Researcher: The target is ribulose-phosphate 3-epimerase: MLIAPSMLSSDFSTLGEETARMERAGADWIHLDVMDAHFVPNLTFGAPIVGAIRPYTKLPFDVHLMISEPLRYVDDFLKAGADIISFHLEAESSVHETIRAIRAGGAKPAVALKPKTPVEAVLPFLDDLDMVLVMTVEPGFGGQSFMAPMMDKVRTLKAHGAFVEVDGGINPQTAVAAKEAGVDVCVAGTSVFHAPDAAKAIATLREGKGVVL

The starting nanobody is: QVQLVESGGGLVQAGGSLRLSCAASRRGSMIIYTAWFRQAPGKEREFVAKIEVLSGAATYGDSVKGRFTISRDKGKNTVYLQMDSLKPEDTAVYYCAASNSVDAGYSEEDFAYWGQGTQVTVSS

Modelled complex:
């Protein structure tokens, strides 16, 4: 199971060094949450910030677009160095056109699902997708607990041969549930960045056995 | 789903070089690892090298370490094997293989997708 630290939990005043620190700690991917204050009630950062931190690591950039019109901005994130681009099924852009634009630019297209969106809604697109991101909290809101029922979506997607990422409320205990459901990638924030030893925290989550400190 | 096509095999003198290519045709599947295996006449398939496609992180078999380099072109879904300082013992059919499993190791059973193979012959 791969671990993708969410840079939203990092020190933004030293974001480049925080990115390099996650690579040294043994992270697999760097997860970058883009919010536009329209699709979700927060505003984070855009392609210029992603581009500014690109030189600090060789790790894949896992860009999560929580924006109303992802198709408008795909090219900017490609130029910034995104390796994987997920966009929401619930967003206003054409799903097929957005997938095609991401792939034509050499990145891996993925679709994200909010908790209330049924998994069946993504099934028609699976042959065109490299990954599905199952949100285990409502996007754009802090302090939420992992929604264990979302693991039913993961099991359905894995039964169709999909590659599955989860995001929201990942800690040593909930990583067990994720691994048991067949999750391929866990996005983790405070459980990594607020741990005394980020390398041990990442290793604990990757193992998915709940053992440790 | 995923189809792999090798190219670049041939005949070369000992001490020479060859570059193999593995092109993947795309169909809705995350490829995590691409690897090269080889099979000499009368022998089992042997792991040669693998690459994690997104990061470029590479791993080599002991017999080729320092002589072979695996790389990828992210934009073209193509993986390369640069083979330098070739020895007669490197004579084999070389196979490209791919896995969508994050847990893929060094064994043939870890790889779900296989190319048809390309012959490499190193003359003494």
């Amino acid at each position: 199971m791969l671990i993708a630290p969410s840079m939203l939990s990092s020190d933004f005043s030293t974001l480049g060094e925080e990115t390099a620190r996650m690579e040294r700690a043994g992270a697999d991917w760097i997860h970058l949450d883009v919010m536009d204050a329209h699709f979700v009630p927060n505003l984070t950062f855009g392609a210029p910030i992603v581009g500014a931190i690109r030189p600090y690591t060789k790790l894949p950039f896992d860009v999560h677009l929580m924006i109303s019109e992802p198709l408008r901005y795909v090219d900017d994130f490609l130029k910034a160095g995104a390796d994987i681009i997920s966009f929401h099924l619930e967003a206003e852009s054409s799903v097929h056109e957005t997938i095609r634009a991401i792939r034509a630019g050499g990145a891996k297209p993925a679709v994200a699902l909010k908790p209330k969106t049924p998994v069946e809604a993504v099934l028609p697109f699976l042959d065109d997708l490299d990954m599905v991101l199952v949100m285990t909290v409502e996007p754009g809101f802090g302090g939420q607990s992992f929604m264990a029922p979302m693991m039913d979506k993961v099991r359905t997607l894995k039964a169709h041969g999909a590659f599955v990422e989860v995001d929201g409320g990942i800690n040593p205990q909930t990583a067990v549930a994720a691994k048991e459901a067949g999750v391929d990638v866990c996005v983790a924030g405070t459980s990594v960045f607020h741990a005394p030893d980020a390398a041990k925290a990442i290793a604990t989550l990757r193992e998915g056995k709940g053992v440790v400190l | 789903q995923v189809q792999l096509v090798e190219s670049g095999g041939g005949l070369v003198q000992a001490g020479g070089s060859l570059r193999l290519s593995c092109a993947a045709s795309r169909r809705g599947s995350m490829i995590i690892y691409t690897a090269w295996f080889r099979q000499a006449p009368g022998k089992e398939r042997e792991f040669v090298a693998k690459i994690e496609v997104l990061s470029g992180a590479a791993t080599y078999g002991d017999s080729v370490k320092g002589r072979f380099t695996i790389s990828r072109d992210k934009g073209k879904n193509t993986v390369y094997l640069q083979m330098d300082s070739l020895k007669p013992e490197d004579t084999a059919v070389y196979y490209c293989a791919a896995s969508n499993s994050v847990d893929a190791g060094y064994s043939e059973e870890d790889f779900a997708y296989w190319g048809q193979g390309t012959q490499v012959t190193v003359s003494s």

Where do they meet?

Modeller: Target residues Leu2, Trp29, Pro60, Ile84 and Phe163 offer a hydrophobic surface, alongside charged Asp83, Lys108, Asp127 and Asp130. All three of the nanobody's CDR loops make contact, as does its framework. Numbering is sequential along each chain, with no antibody scheme. Every structure and effect here comes from comparing computed predictions, not from measurement.

Researcher: What does p.Arg27Phe/p.Ser55Met/p.Asp103Tyr do to the nanobody?

Modeller: The original residues only graze the target: Arg27 at Asp127, Ser55 at Lys58 and Pro60, and Asp103 at Met1. The variant is expected to be a weaker binder, so the starting design stays as the template, the best so far. Phe27 rests against target Arg103, Met55 against Leu59 and Pro60, and Tyr103 hydrogen-bonds to Met1's backbone. These added contacts don't explain the decline.

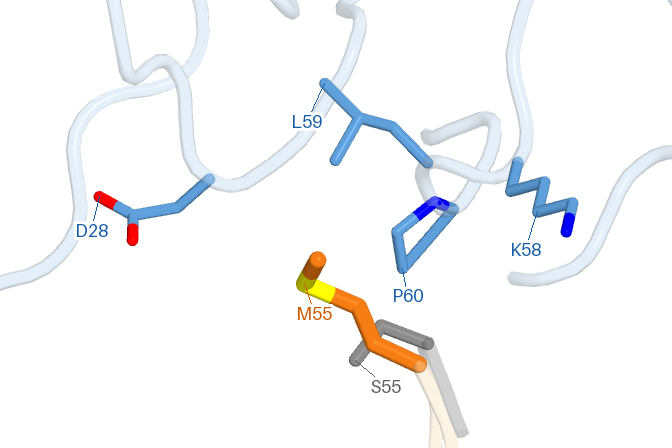
Binder p.Ser55Met is shown near target Lys58, Leu59 and Pro60, with the old side chain gray, the new orange and target residues blue. These views use one predicted model apiece and draw its polar contacts as dashes; some don't hold up in repeat predictions, and the text doesn't count them.

Researcher: And p.Gly28Pro/p.Met30Leu/p.Ser55Asp?

Modeller: In CDR1, Gly28 shares a backbone hydrogen bond with target Asp127, and Met30 lies against Lys108, Asp130 and Phe163. CDR2's Ser55 brushes Lys58 and Pro60. A much weaker binder is expected, with no reliable placement on the target. Proline restricts the backbone and lacks an amide hydrogen, so it may disrupt glycine's bond.

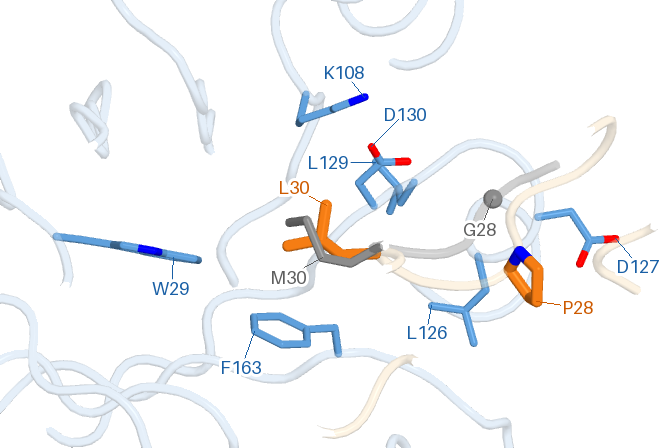
Binder p.Met30Leu/p.Gly28Pro appears with target Lys108, Asp127, Asp130 and Phe163.

Researcher: What about p.Ile32Val alone?

Modeller: Ile32, in CDR1, sits against target Phe163. This variant is expected to be a stronger binder and becomes the template. Valine keeps that contact, while binder Ser29 gains a hydrogen bond to target Gly161's backbone, and Met30 a backbone-to-backbone bond with Asp130. Being one carbon smaller, valine probably lets the loop settle more snugly.

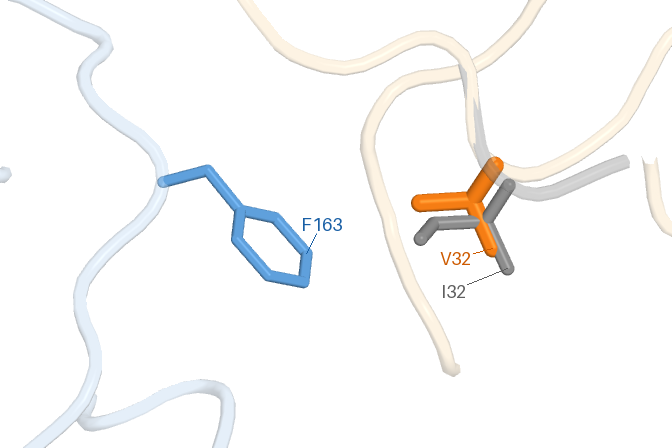
Binder p.Ile32Val is drawn beside target Phe163.

Researcher: How does p.Arg27Gly/p.Leu54Ile/p.Asp103Arg compare?

Modeller: CDR2's Leu54 nestles among target Trp29, Pro60, Ile84 and Lys108, while Arg27 and Asp103 skim Asp127 and Met1. The expectation is a far weaker binder. Its pose is uncertain, though isoleucine, branching nearer the backbone, may fit leucine's niche poorly.

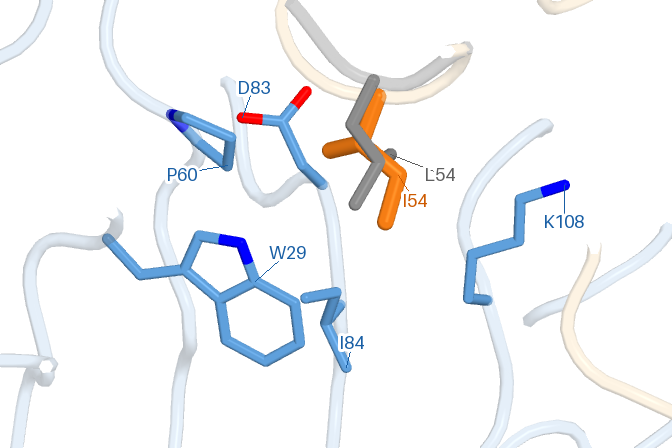
Target Trp29, Pro60, Ile84 and Lys108 accompany binder p.Leu54Ile.

Researcher: And p.Gly28Ala/p.Ser29Asp/p.Met30Gln?

Modeller: These residues bond to the target backbone at Asp127, Gly161 and Asp130 respectively, and Met30 also contacts Trp29 and Phe163. The variant is expected to be a much weaker binder. No dependable pose emerges. Adding negative charge near target aspartates, or making a hydrophobic contact polar, could be responsible.

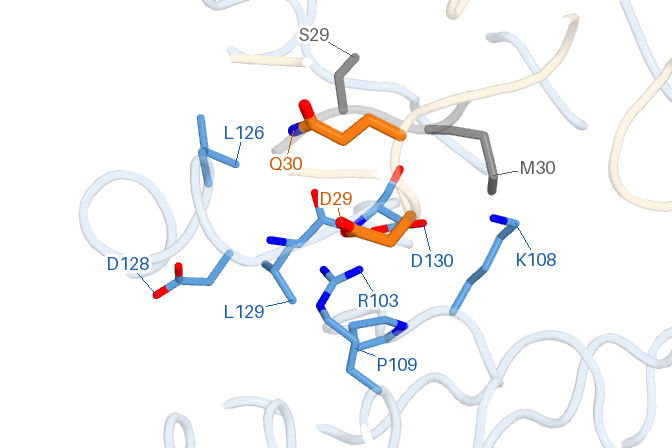
Binder p.Met30Gln/p.Ser29Asp is overlaid on the template's pose near target Lys108, Leu129 and Asp130.

Researcher: What happens with p.Ile31Ser/p.Val102Tyr?

Modeller: CDR1's Ile31 has no lasting target contact, while CDR3's Val102 leans on target Leu2 and Phe163. Expect a far weaker binder, whose position cannot be predicted confidently. Tyrosine may be too bulky there, or Ile31 may support its loop internally.

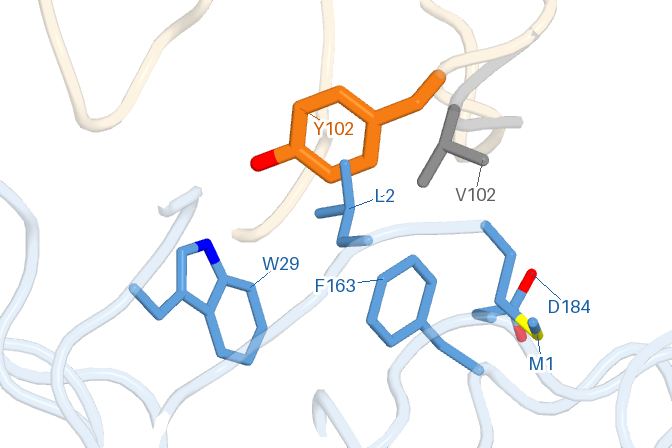
Binder p.Val102Tyr is laid onto the template's pose beside target Leu2, Trp29 and Phe163.

Researcher: And p.Arg26His/p.Gly28Phe/p.Asp103Thr?

Modeller: CDR1's Arg26 forms a salt bridge with target Asp130, though close to positive Arg103 and Lys108. Gly28 bonds to Asp127, and binder Asp103 grazes Met1. This is expected to be a much weaker binder. His26 and Thr103 hold no steady contact, Phe28 only brushes the area around target Asp127, and binder Met30 loses Trp29. Losing both the salt bridge and the backbone bond plausibly loosens CDR1.

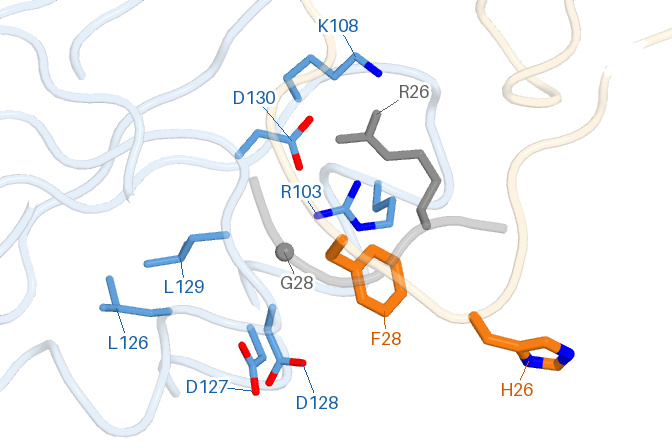
Binder p.Gly28Phe/p.Arg26His appears with target Arg103, Lys108, Asp127 and Asp130.

Researcher: What about p.Thr34Met/p.Ser107Arg?

Modeller: Neither Thr34 in CDR1 nor Ser107 in CDR3 consistently touches the target. A stronger binder is expected, and both substitutions enter the template. The new residues make no steady contact either, but binder Ser55 now rests on target Pro60. The effect may be indirect, through loop shape, and neither substitution can be credited alone.

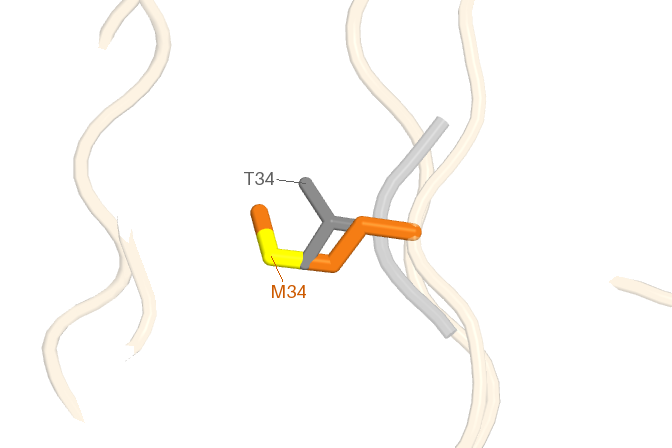
Binder p.Thr34Met is shown with no target residue close enough to draw.

Researcher: And p.Met30Leu/p.Glu52Thr/p.Ser99Thr?

Modeller: Met30 contacts target Trp29, Asp130 and Phe163, while Glu52 in CDR2 and Ser99 in CDR3 have no regular target partner. The result is expected to be a stronger binder, and all three carry forward. Leu30 keeps methionine's contacts, including the backbone bond, and adds Lys108. The threonines make no steady contact. Less flexible leucine may fit better, though the threonines could contribute indirectly. This suggests that the earlier setback with leucine came from Pro28 or Asp55.

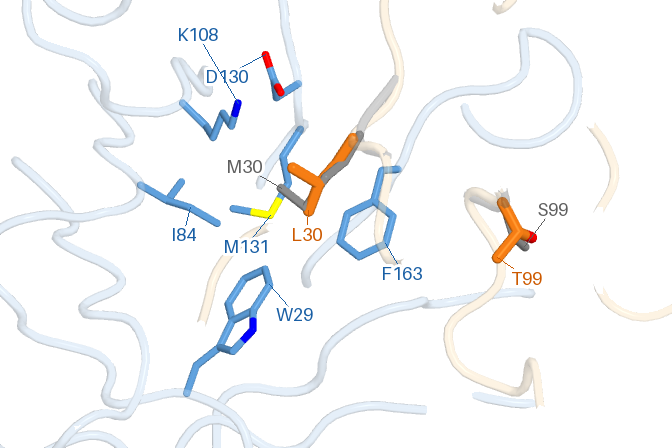
Binder p.Met30Leu/p.Ser99Thr is drawn with target Trp29, Lys108, Asp130 and Phe163.

Researcher: How about p.Ser29Asn/p.Leu54Ile?

Modeller: Ser29 bonds to target Gly161, and Leu54 touches Trp29, Pro60, Ile84 and Lys108. Against the new template, this is expected to be a far weaker binder. Asn29 preserves the bond, but Ile54 retains only Pro60 and Ile84. That points to side-chain shape at position 54, without clearing asparagine.

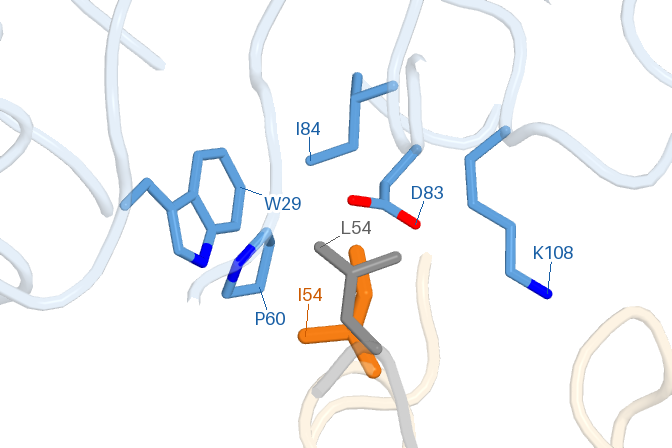
Binder p.Leu54Ile is shown among target Trp29, Pro60, Ile84 and Lys108.

Researcher: And p.Ser29Asp/p.Leu30Tyr?

Modeller: Ser29 holds target Gly161's backbone, and Leu30 fits against Trp29, Lys108, Asp130 and Phe163. The pair is expected to make a much weaker binder. With no trustworthy pose, crowding by tyrosine and repulsion of aspartate are only possibilities.

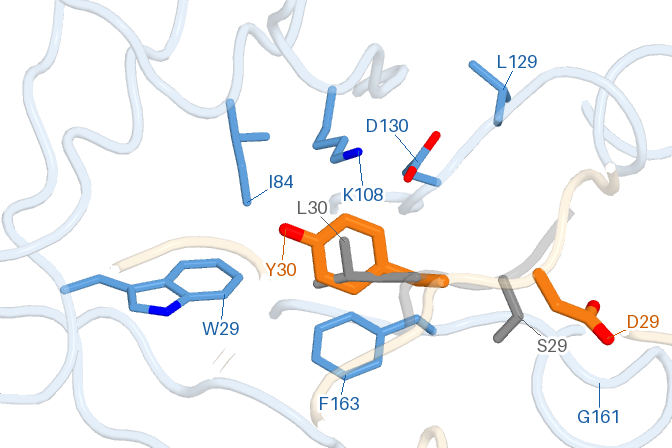
Binder p.Leu30Tyr/p.Ser29Asp is overlaid on the template's pose near target Trp29, Asp130, Gly161 and Phe163.

Researcher: What of p.Gly28Ser/p.Leu30Tyr?

Modeller: Gly28 and Leu30 pair their backbones with target Asp127 and Asp130. Again a far weaker binder is expected, and its placement is unresolved. Tyrosine is common to both variants, which suggests an oversized ring, but losing glycine could also suffice.

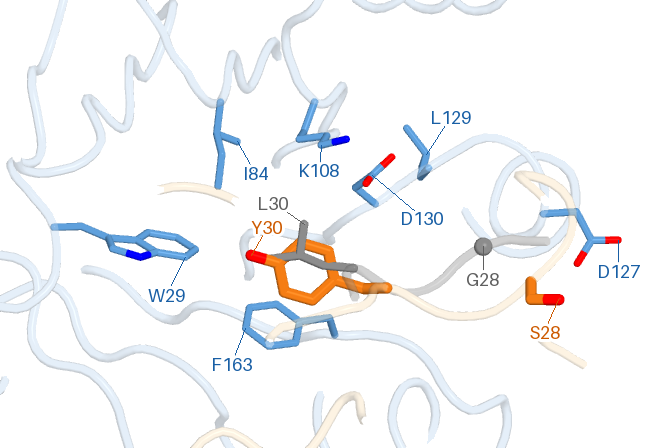
Binder p.Leu30Tyr/p.Gly28Ser is laid onto the template's pose beside target Trp29, Asp127, Asp130 and Phe163.

Researcher: And p.Leu30Met/p.Val53Asp?

Modeller: Leu30 has its packing and backbone bond around target Asp130, while CDR2's Val53 has no stable target contact. This variant is expected to be a much weaker binder. Asp53 gains a salt bridge to target Lys108, and binder Asp103 a bond to Met1's backbone. However, Met30 lacks the Trp29 contact and the Asp130 backbone bond, Ser29 releases Gly161, and framework Asn77 loses its hydrogen bond to Lys108. The new bridge may come at the cost of that wider network.

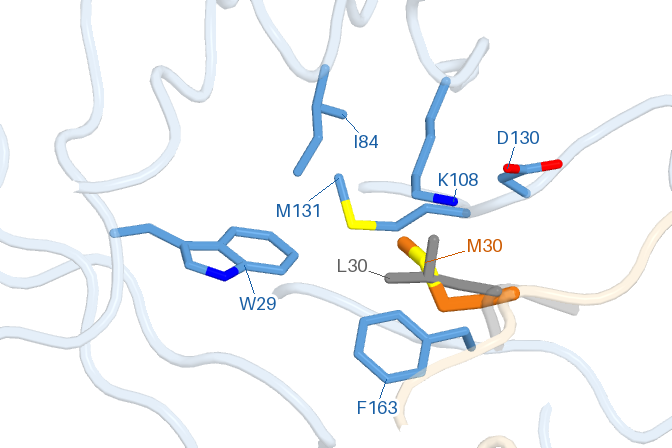
Binder p.Leu30Met appears with target Trp29, Lys108, Asp130 and Phe163.

Researcher: What does p.Arg26Asp/p.Arg27Lys/p.Val102Tyr do?

Modeller: Arg26 bridges to target Asp130, Arg27 skims Asp127, and Val102 meets Leu2 and Phe163. The expectation is a far weaker binder, without a reliable pose. Reversing the charge at 26 could repel Asp130, and tyrosine may again crowd position 102.

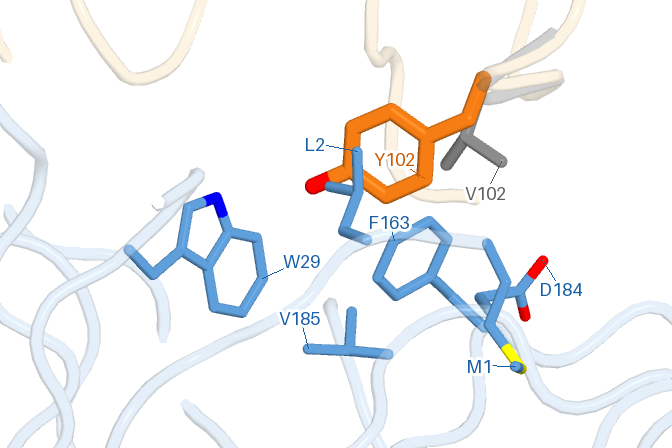
Binder p.Val102Tyr is superimposed on the template's pose near target Leu2, Phe163 and Asp184.

Researcher: And p.Arg27Lys/p.Leu30Ile?

Modeller: Arg27 lightly touches target Asp127, and Leu30 contacts Trp29, Lys108, Asp130 and Phe163. A much weaker binder is expected. Lys27 still grazes Asp127, and Ile30 keeps everything except Lys108. Altered branching may matter, but so small a contact change hardly explains so large a drop.

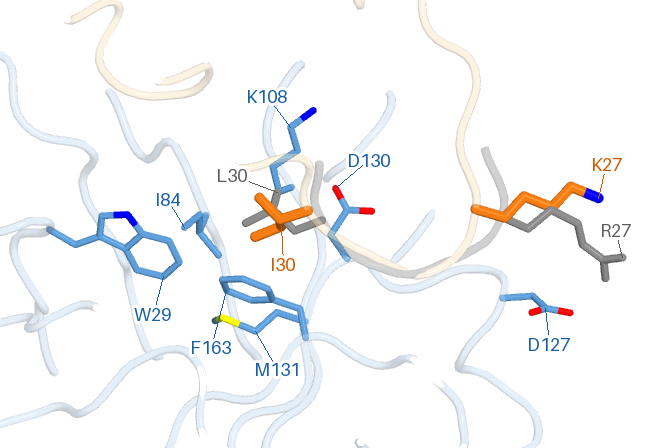
Binder p.Leu30Ile/p.Arg27Lys is drawn with target Trp29, Lys108, Asp127 and Phe163.

Researcher: How does p.Gly28Lys/p.Ser55Asp/p.Asp103Ser fare?

Modeller: Gly28 bonds to target Asp127, Ser55 rests on Pro60, and Asp103 brushes Met1. The variant is expected to be a far weaker binder, and no convincing pose appears. Lysine may not fit where glycine sits, despite nearby negative charges, and aspartate may suit nonpolar Pro60 poorly.

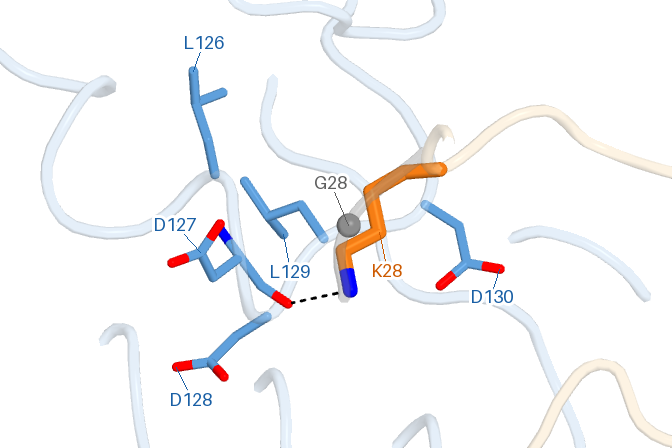
Binder p.Gly28Lys is shown near target Asp127, Asp128 and Asp130.

Researcher: And p.Arg27His/p.Gly28Asn?

Modeller: Both original residues meet target Asp127, Arg27 glancingly and Gly28 through its backbone bond. Expect a much weaker binder. His27 grazes Asp127 and Leu129, while Asn28 lies against Leu126 and bonds to His160's backbone. These contacts apparently cannot replace the lost Asp127 bond.

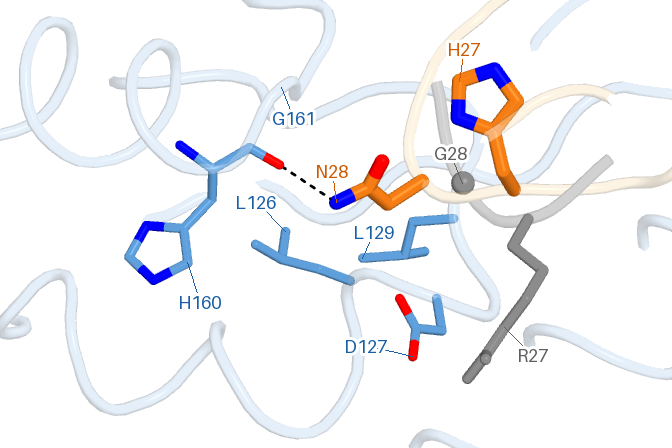
Binder p.Gly28Asn/p.Arg27His appears with target Leu126, Asp127, Leu129 and His160.

Researcher: What about p.Leu54Met/p.Asp103Asn?

Modeller: Leu54 sits among target Trp29, Pro60, Ile84 and Lys108, and Asp103 skims Met1. This is expected to be a weaker binder. Asn103 keeps that light touch, while Met54 trades Trp29 for Asp83. Isoleucine also lost Trp29 here, so reaching that ring probably matters.

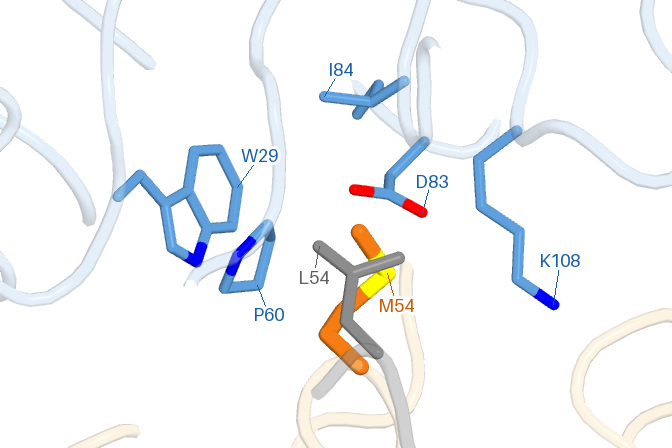
Binder p.Leu54Met is drawn among target Trp29, Pro60, Asp83, Ile84 and Lys108.

Researcher: Which design comes out best overall?

Modeller: The template carrying p.Met30Leu/p.Ile32Val/p.Thr34Met/p.Glu52Thr/p.Ser99Thr/p.Ser107Arg. It is expected to be a much stronger binder than the start, and its interface is confidently predicted.

Its sequence is: QVQLVESGGGLVQAGGSLRLSCAASRRGSLIVYMAWFRQAPGKEREFVAKITVLSGAATYGDSVKGRFTISRDKGKNTVYLQMDSLKPEDTAVYYCAATNSVDAGYREEDFAYWGQGTQVTVSS

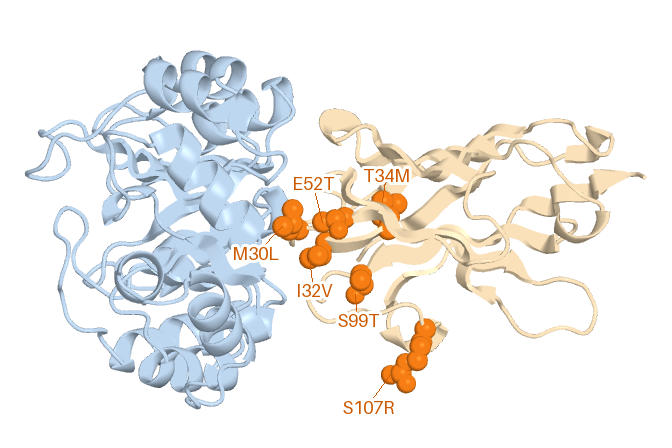
The whole final complex shows the target in pale blue and the binder in pale orange, with side chains that differ from the start as orange spheres.

Researcher: So what does this target want from a binder?

Modeller: The predictions favor a CDR1 that hydrogen-bonds to the target's backbone, with Gly28 meeting Asp127, Ser29 meeting Gly161 and Leu30 meeting Asp130. They also favor modest aliphatic side chains of particular shapes: binder Leu30 and Leu54 against target Trp29 and Lys108, and Val32 and Val102 against Phe163. Around these, binder Arg26 and Lys74 form salt bridges with target Asp130 and Asp83, and Asn77 bonds to Lys108. Substitutions away from the contact surface may help too.

The predictions argue against replacing Gly28, removing the positive charge at 26, or placing tyrosine at 30 or 102, isoleucine at 30 or 54, methionine at 54, or aspartate at 29, 53 or 55. Those warnings are inferred from combined substitutions, since only p.Ile32Val stands alone. Above all, the predictions favor keeping the backbone bonds and close hydrophobic fit over adding contacts that displace them.